User: The target is a helix-turn-helix domain-containing protein from Pseudomonas: MSKLVRLTHACLSEIITLSPPYNPLEKLSTREVEVLKWVADGKTGEVIGKVLCVTERTVTHHTVNIMQKLNATNKTAAAVKAALLGII

The starting binder is a nanobody: QVQLQESGGGLVQSGGSLRLSCAASRNISRLYRMGWYRQAPGNQRELVASIDIDLDENYVDSVKGRFTISRDIAENTVYLQMNSLNPEDTAVYYCKGIELDGDGIRRYWGKGTQVTVSS

Modelled complex:
């Protein structure tokens, strides 16, 4: 196995661990996972609110929580991290 | 951007109290969330308390009833009142701010302040 291939697999595993402020005790809630799946599908907060029967403000609250818990800078990065971790 | 400066840490005996302050360089009323995190040696950082733009407060279970987060818009400062401290509260405490930024968030961290609780 080449060093480059091992580094690629290690990088996927280490993405979470290379972010020291991350608190692993903060799991995504069932609702947060649900919201993130729609974010990964490219839906806007307004659309997600309609699908889930909540306000857009509630969707924003969930997405901020998601980004904080996954130590992601934006919703796209959060969706990518969650997919790599098998959460979505 | 926003700069955060913590103060009020120090050494305190078990059962004692401390009040941490986090002064912000800009108007905190525009921040979506402000909060306190802590990191003890050998542990990962954990959320302690946060307060949202809607004034909704959130606490980790181990500090509920003992710690209170508050903010003072006029002084541009967020506080953490810590009562009934025990040695397990010993950590570096960090102030964090969250600002909404289009599709994402901007995070602001203070440099941290040490809290040491002796038995």
């Amino acid at each position: 196995m080449s060093k480059l291939v091992r580094l690629t697999h290690a990088c996927l595993s280490e993405i979470i661990t290379l972010s020291p402020p991350y608190n692993p005790l903060e799991k995504l809630s069932t609702r947060e996972v649900e919201v993130l799946k729609w974010v990964a599908d490219g839906k806007t907060g307004e659309v997600i609110g309609k699908v889930l029967c909540v306000t857009e403000r509630t969707v924003t609250h969930h997405t901020v929580n998601i980004m904080q818990k996954l130590n992601a800078t934006n919703k796209t990065a959060a969706a990518v991290k969650a997919a790599l971790l098998g959460i979505i | 951007q926003v700069q955060l400066q913590e103060s009020g840490g120090g050494l305190v005996q078990s059962g004692g109290s401390l009040r941490l302050s986090c002064a912000a360089s800009r108007n905190i009323s525009r921040l979506y969330r402000m909060g306190w995190y802590r990191q003890a040696p050998g542990n990962q950082r954990e959320l302690v308390a946060s307060i949202d733009i809607d004034l909704d407060e959130n606490y980790v279970d181990s500090v509920k009833g003992r710690f209170t987060i508050s903010r003072d818009i006029a002084e541009n400062t967020v506080y953490l009142q810590m009562n009934s401290l025990n040695p397990e509260d010993t950590a570096v405490y960090y102030c964090k701010g969250i600002e909404l930024d289009g599709d994402g968030i901007r995070r602001y961290w203070g440099k941290g302040t040490q809290v040491t609780v002796s038995s």

Where do they meet?

Reply: Along a target helix carrying Arg57, Thr60, Val64, Met67 and Gln68, and the stretch that follows, through Lys75. The binder contributes Tyr32 and Arg33 from CDR1, framework Tyr37, Asp54 from CDR2, and Ile98, Asp103, Ile105 and Arg107 from CDR3. Numbering is sequential along each chain, not an antibody scheme. All structures and binding effects here are computed predictions, so experiments might show something different.

User: What does mutating binder arginine 107 to glutamine do?

Reply: It gives a predicted gain and becomes the incumbent, the design that further mutations build on and are compared with. Arg107 hydrogen-bonds to the backbone of target Ala72, whereas glutamine only brushes that area. However, binder Ile105 gains packing against target Val64 and Gln68, so the smaller, neutral residue may let CDR3 settle closer.

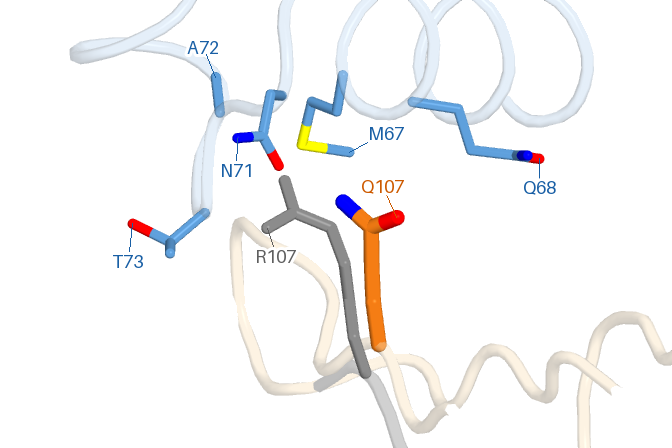
Arginine 107 to glutamine, with the old side chain gray, the new one orange, and target Met67, Gln68 and Asn71 to Thr73 blue. Here and below, any dashes link polar atoms that lie close in one sampled model; some don't hold up in repeat predictions, and the text doesn't count them.

User: What about tyrosine 32 to arginine, aspartate 54 to asparagine, aspartate 103 to leucine and glycine 104 to leucine?

Reply: That is a far poorer predicted binder, with no reliable pose. In the incumbent, Tyr32 rests on target Thr60 and Val64 and hydrogen-bonds to His61, while the aspartates form salt bridges with target Arg57 and Lys75. Losing any of these could matter.

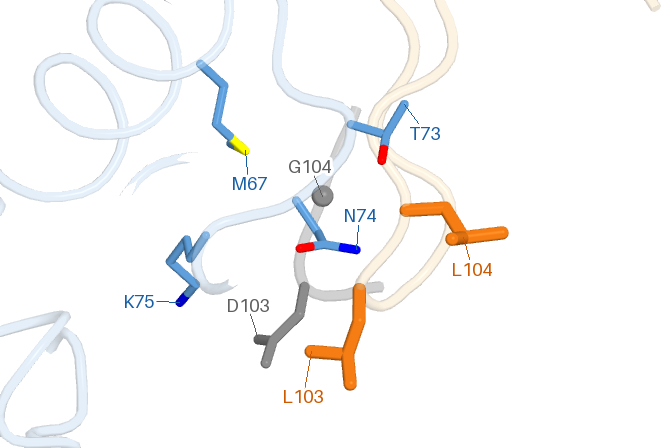
Aspartate 103 and glycine 104 to leucine, overlaid on the earlier pose near target Met67, Thr73, Asn74 and Lys75.

User: And aspartate 54 to arginine with isoleucine 105 to methionine?

Reply: The pair brings a large predicted loss, and its placement is uncertain. It puts a positive charge where the binder pairs with target Arg57, and reshapes the side chain covering target Val64, Met67 and Gln68.

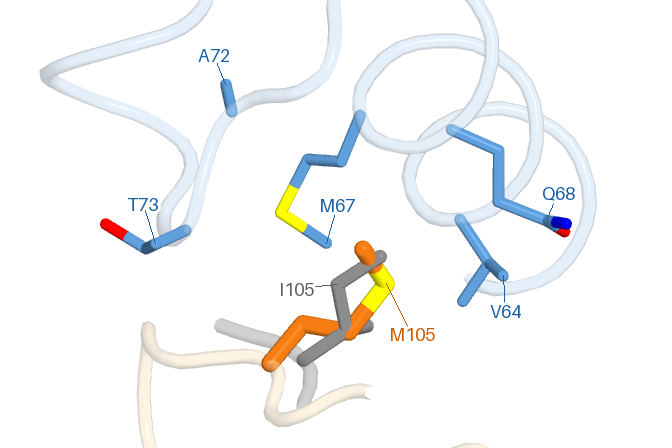
Isoleucine 105 to methionine, with target Val64, Met67 and Gln68.

User: What about aspartate 54 to arginine alone?

Reply: It is predicted to bind more weakly. Arg54 still lies against target Arg57, but the salt bridge gives way to two neighboring positive charges, which probably repel.

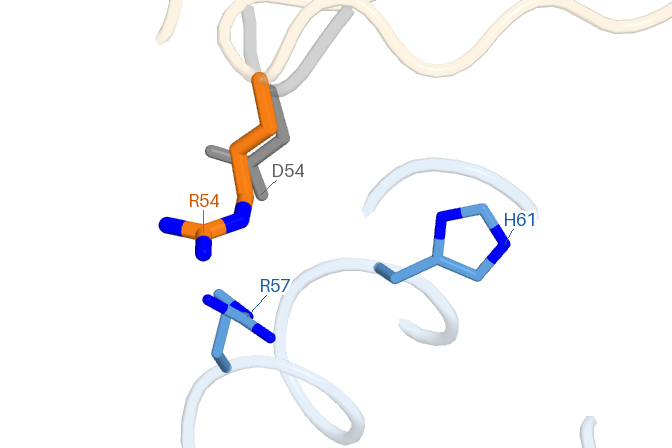
Aspartate 54 to arginine beside target Arg57 and His61.

User: How do arginine 33 to threonine and aspartate 103 to phenylalanine fare?

Reply: They underperform badly in silico, leaving no dependable pose. Threonine is probably too short for Arg33's hydrogen bonds to target Asn65 and Gln68, and phenylalanine cannot form a salt bridge with target Lys75.

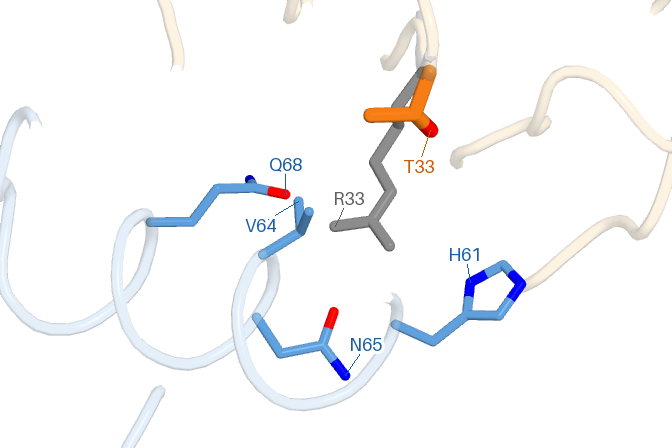
Arginine 33 to threonine, overlaid on the earlier pose near target Asn65 and Gln68.

User: And isoleucine 53 to aspartate with glycine 104 to serine?

Reply: This variant is a better predicted binder and takes over as incumbent. In CDR2, Ile53 has no steady contact, while Asp53 adds another salt bridge to target Arg57. Binder Leu100 also gains packing on target Val64. Serine, like glycine, only grazes target Thr73 and Asn74, so the added charge is the likelier cause, though neither mutation is isolated.

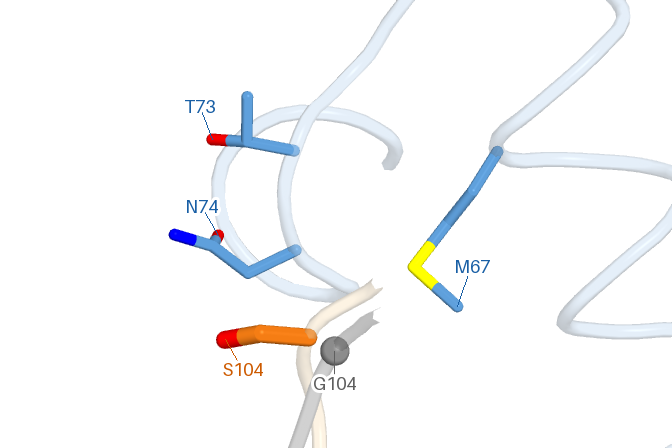
Glycine 104 to serine near target Met67, Thr73 and Asn74.

User: What of serine 104 to asparagine with isoleucine 105 to methionine?

Reply: The result is a predicted loss. Position 104 stays peripheral. Met105 keeps the backbone hydrogen bond with target Thr73 but loses target Val64, and binder Asp103 loses its backbone bond with target Lys75.

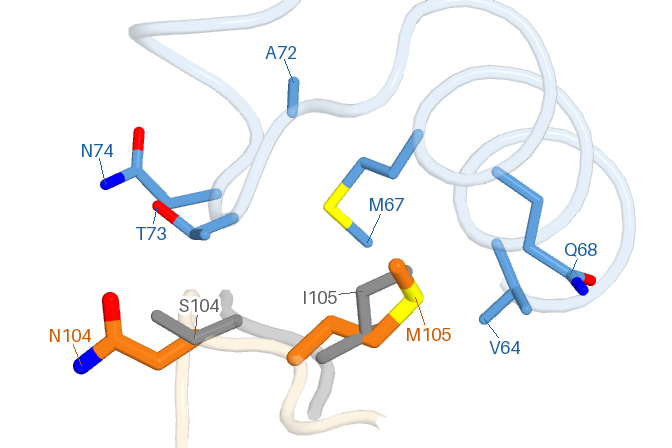
Serine 104 to asparagine and isoleucine 105 to methionine, with target Val64, Met67, Gln68, Thr73 and Asn74.

User: Arginine 33 to histidine with isoleucine 105 to tryptophan?

Reply: This variant is predicted to bind far more weakly and cannot be placed with confidence. Histidine may fall short of Arg33's target partners, Asn65 and Gln68, and tryptophan may be too bulky for isoleucine's place on the helix.

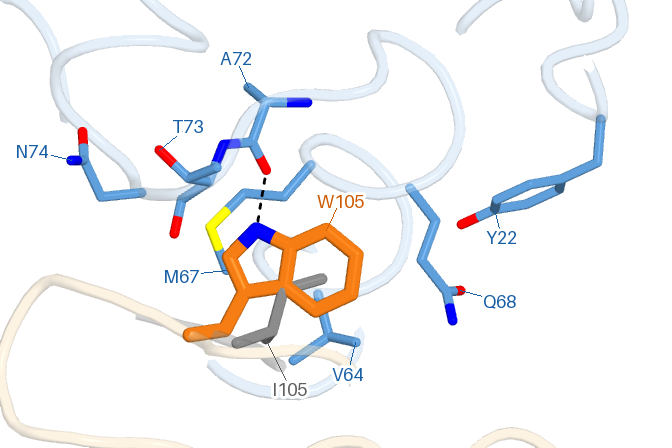
Isoleucine 105 to tryptophan, with target Tyr22, Val64, Met67 and Gln68.

User: How about aspartate 53 to glutamate with leucine 100 to phenylalanine?

Reply: Predicted binding is about unchanged, so the incumbent stays. Glu53 preserves the bridge to target Arg57, Phe100 extends CDR3's packing from target Val64 to Thr60 and Met67, and binder Gln107 gains a hydrogen bond to target Asn71. Losses may offset this: binder Tyr32 leaves target Thr60, and hydrogen bonds to target His61 and Lys75 disappear.

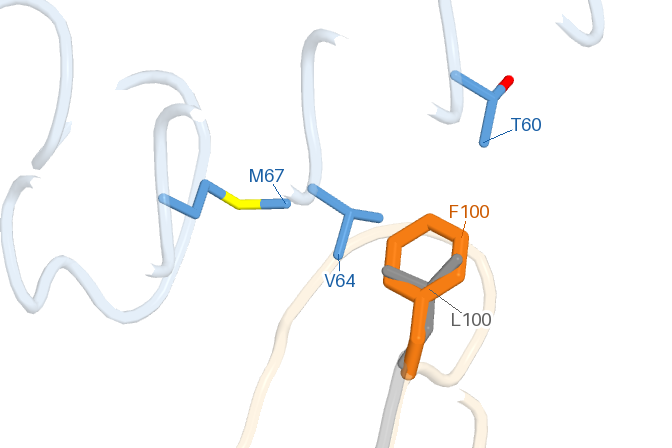
Leucine 100 to phenylalanine beside target Thr60, Val64 and Met67.

User: And isoleucine 105 to methionine by itself?

Reply: It makes a poorer predicted binder. Contacts with target Met67, Gln68 and Thr73 persist, but packing on Val64 goes. Branched isoleucine seems to cover this patch better than flexible methionine.

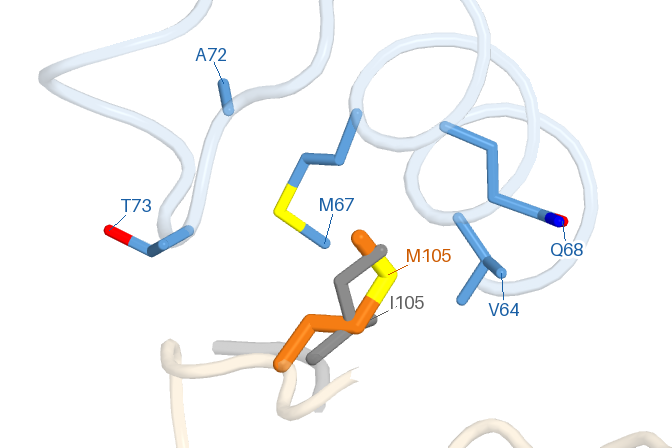
Isoleucine 105 to methionine beside target Val64, Met67, Gln68 and Thr73.

User: What happens with aspartate 54 to arginine plus asparagine 58 to tyrosine?

Reply: The pair outperforms in silico and becomes the incumbent. Arg54 again trades a salt bridge for a like charge beside target Arg57, but binder Asp52 now bridges to that arginine, giving up target His61. Binder Ile98 also gains target Val64. Asp52 and Asp53 may cushion the repulsion. Neither residue at CDR2 position 58 makes steady contact, so the contacts leave tyrosine's role unexplained.

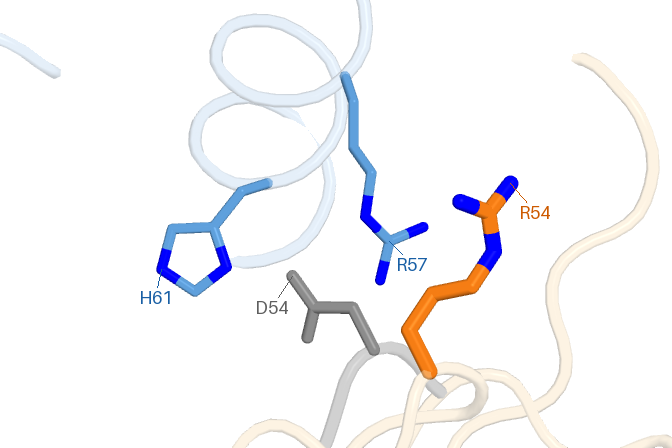
Aspartate 54 to arginine, with target Arg57 and His61.

User: Aspartate 56 to glutamate?

Reply: It comes out level in silico and is not kept. Asp56 in CDR2 has no steady partner, and the longer glutamate just skims target His61. Binder Gln44 and Arg45 pick up target Asn23, without evident benefit.

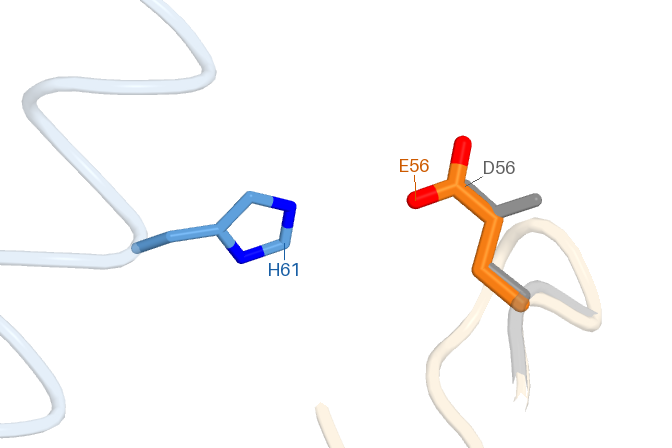
Aspartate 56 to glutamate near target His61.

User: What about tyrosine 32 to histidine with aspartate 103 to serine?

Reply: A large predicted loss follows, with no trustworthy pose. Serine lacks the charge to pair with target Lys75, and the smaller histidine may cover target Thr60 and Val64 less well than tyrosine.

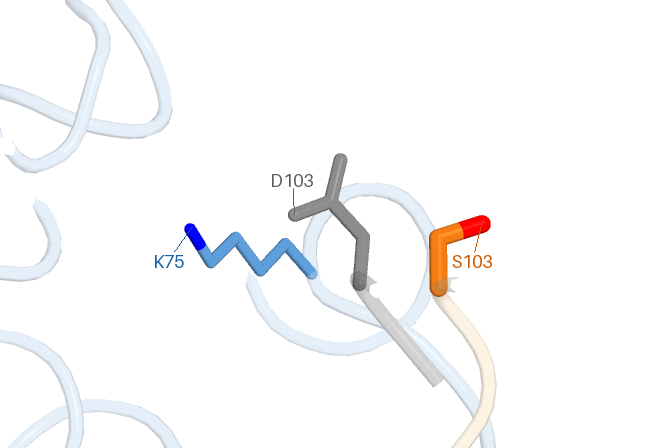
Aspartate 103 to serine, overlaid on the earlier pose beside target Lys75.

User: And tyrosine 32 to glutamate, lysine 96 to arginine, leucine 100 to valine and glutamine 107 to threonine?

Reply: Together they make a much poorer predicted binder whose position is unresolved. Tyr32 and Leu100 both cover target Val64, so a charge and a shorter side chain plausibly spoil that nonpolar contact. The other two mutations alter CDR3 beside target Gln68 and may contribute.

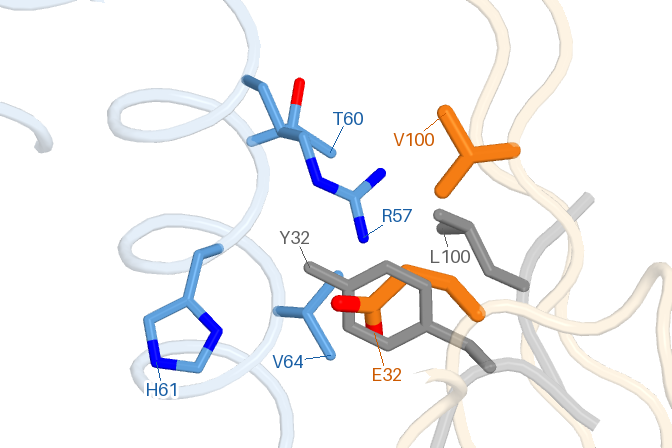
Tyrosine 32 to glutamate and leucine 100 to valine, with target Thr60, His61 and Val64.

User: How about arginine 33 to glutamate, aspartate 52 to phenylalanine, aspartate 56 to glutamate and isoleucine 105 to methionine?

Reply: This variant is predicted to bind more tightly, and all four mutations enter the incumbent. Glu33 gives up arginine's hydrogen bonds to target His61, Asn65 and Gln68. Phe52 packs against target Pro21 and His61, while Glu56 takes over Asp52's bridge to target Arg57 and touches Leu18. Binder Tyr37 gains target Tyr22 and Pro24. Engaging this target loop may outweigh the losses, including Met105's missing contact with target Val64, but no single mutation can be credited.

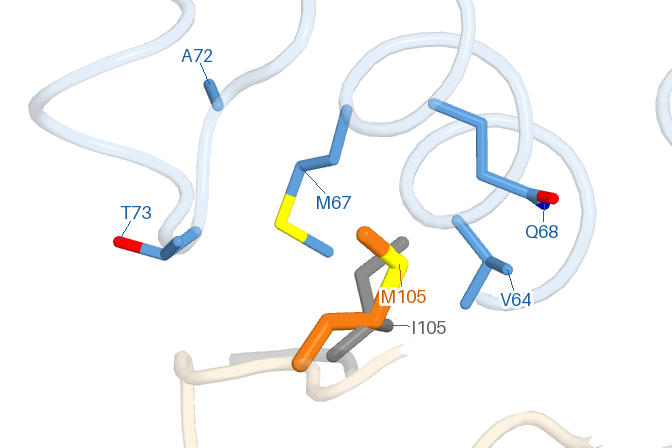
Isoleucine 105 to methionine near target Val64, Met67, Gln68 and Thr73.

User: Glutamate 33 to glycine, tyrosine 58 to histidine, aspartate 103 to serine and serine 104 to aspartate?

Reply: That set underperforms severely in silico. In the incumbent, Tyr58 now lies on target Pro20 and Pro21, and Asp103 holds target Lys75. Perhaps for want of those anchors, the variant adopts a different pose, with His58 on target Leu85, Gly33 near target Val80, and Ser103 and Asp104 grazing target Ala40 and Gly42.

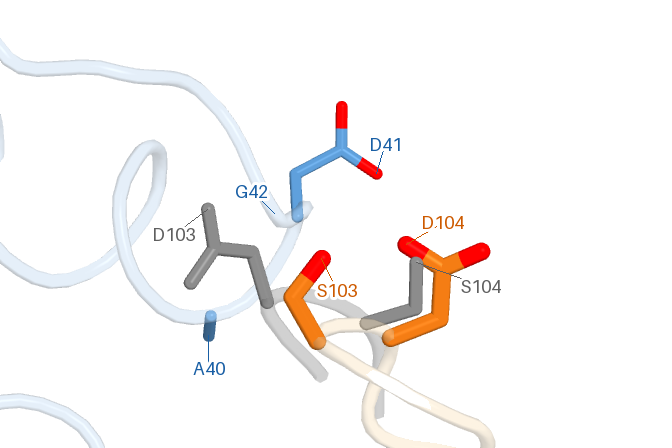
Aspartate 103 to serine and serine 104 to aspartate, with the old binder overlaid on the new pose near target Ala40, Asp41 and Gly42.

User: What do tyrosine 58 to aspartate and glutamine 107 to proline do?

Reply: They cause a large predicted loss. Asp58 abandons the two target prolines, binder Tyr37 swaps its hydrogen bond from target Tyr22 to Gln68, and framework packing on target Pro24 and Leu25 diminishes. An aromatic ring probably suits prolines better than a carboxylate does. Pro107 loses only light contacts, but could distort CDR3.

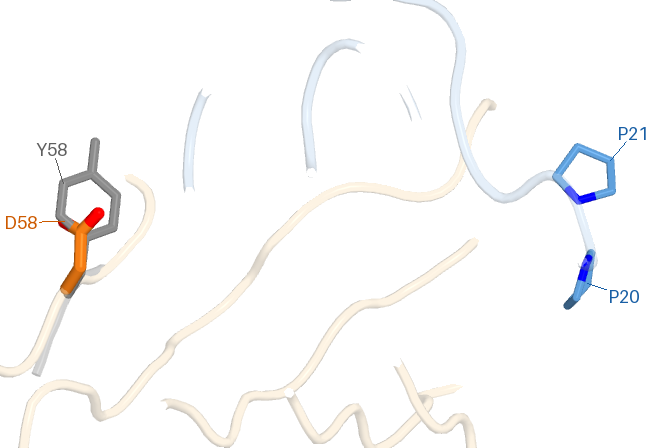
Tyrosine 58 to aspartate beside target Pro20 and Pro21.

User: And aspartate 53 to histidine, lysine 96 to glutamate, aspartate 103 to asparagine and serine 104 to aspartate?

Reply: The variant is predicted to bind much more weakly, without a convincing pose. It removes acids paired with target Arg57 and Lys75, plus a lysine that hydrogen-bonds to target Gln68. The new acid at 104 apparently cannot compensate.

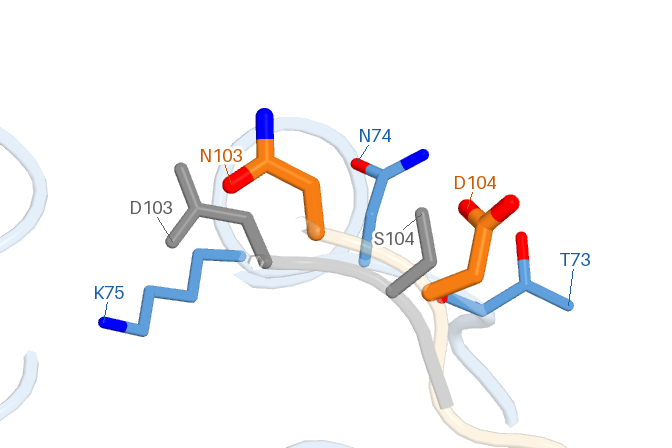
Aspartate 103 to asparagine and serine 104 to aspartate, overlaid on the earlier pose near target Thr73, Asn74 and Lys75.

User: What about tyrosine 32 to threonine, phenylalanine 52 to histidine, aspartate 53 to alanine and arginine 54 to lysine?

Reply: It is a far poorer predicted binder, with uncertain placement. Smaller side chains replace the rings on target Thr60, Val64, Pro21 and His61, and target Arg57 loses an acidic partner while binder position 54 stays positive. Both packing and charge may suffer.

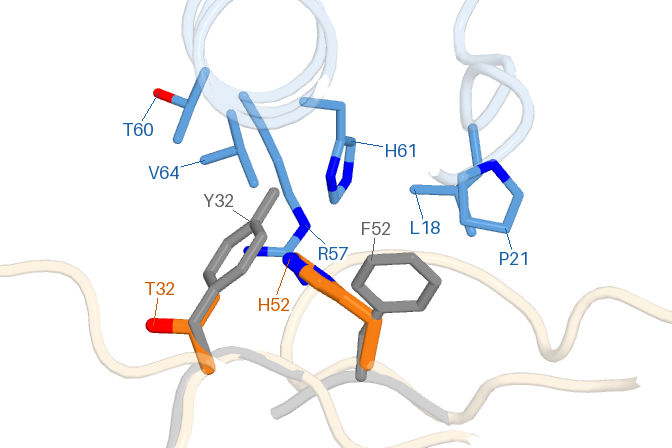
Tyrosine 32 to threonine and phenylalanine 52 to histidine, overlaid on the earlier pose near target Pro21, Thr60, His61 and Val64.

User: Which design is best overall?

Reply: The incumbent, a far better predicted binder than the start, with a confidently modelled interface: QVQLQESGGGLVQSGGSLRLSCAASRNISRLYEMGWYRQAPGNQRELVASIFDRLEEYYVDSVKGRFTISRDIAENTVYLQMNSLNPEDTAVYYCKGIELDGDSMRQYWGKGTQVTVSS

It carries Glu33, Phe52, Asp53, Arg54, Glu56, Tyr58, Ser104, Met105 and Gln107.

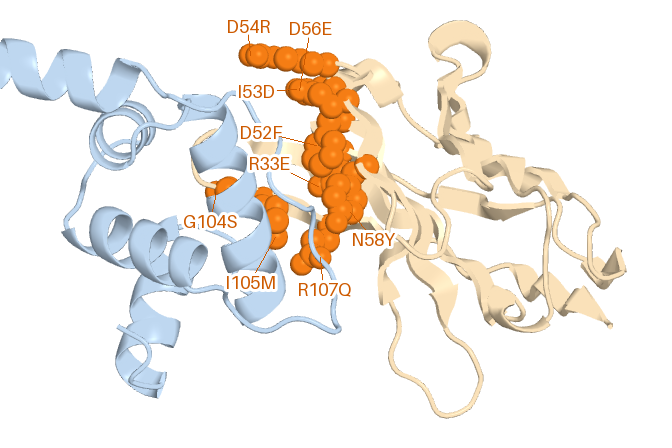
The final complex, with the target pale blue, the binder pale orange and side chains that differ from the start as orange spheres.

User: What does this target want from a binder?

Reply: The predictions favor acids facing its positive charges: binder Asp53 and Glu56 at target Arg57, and binder Asp103 at target Lys75. Between them, they favor nonpolar packing along the helix from binder Tyr32, Ile98, Leu100 and position 105, whose backbone also bonds to target Thr73. Aromatic rings at binder positions 37, 52 and 58 extend the interface onto the target's proline-rich loop.

They disfavor replacing binder Tyr32, Tyr58 or Asp103, though those losses always involve other mutations too. Binder Arg54 and Met105 each underperform in silico when introduced alone, so their presence in the best design is no reason to copy them. The isolated comparisons favor aspartate at 54 and branched isoleucine at 105.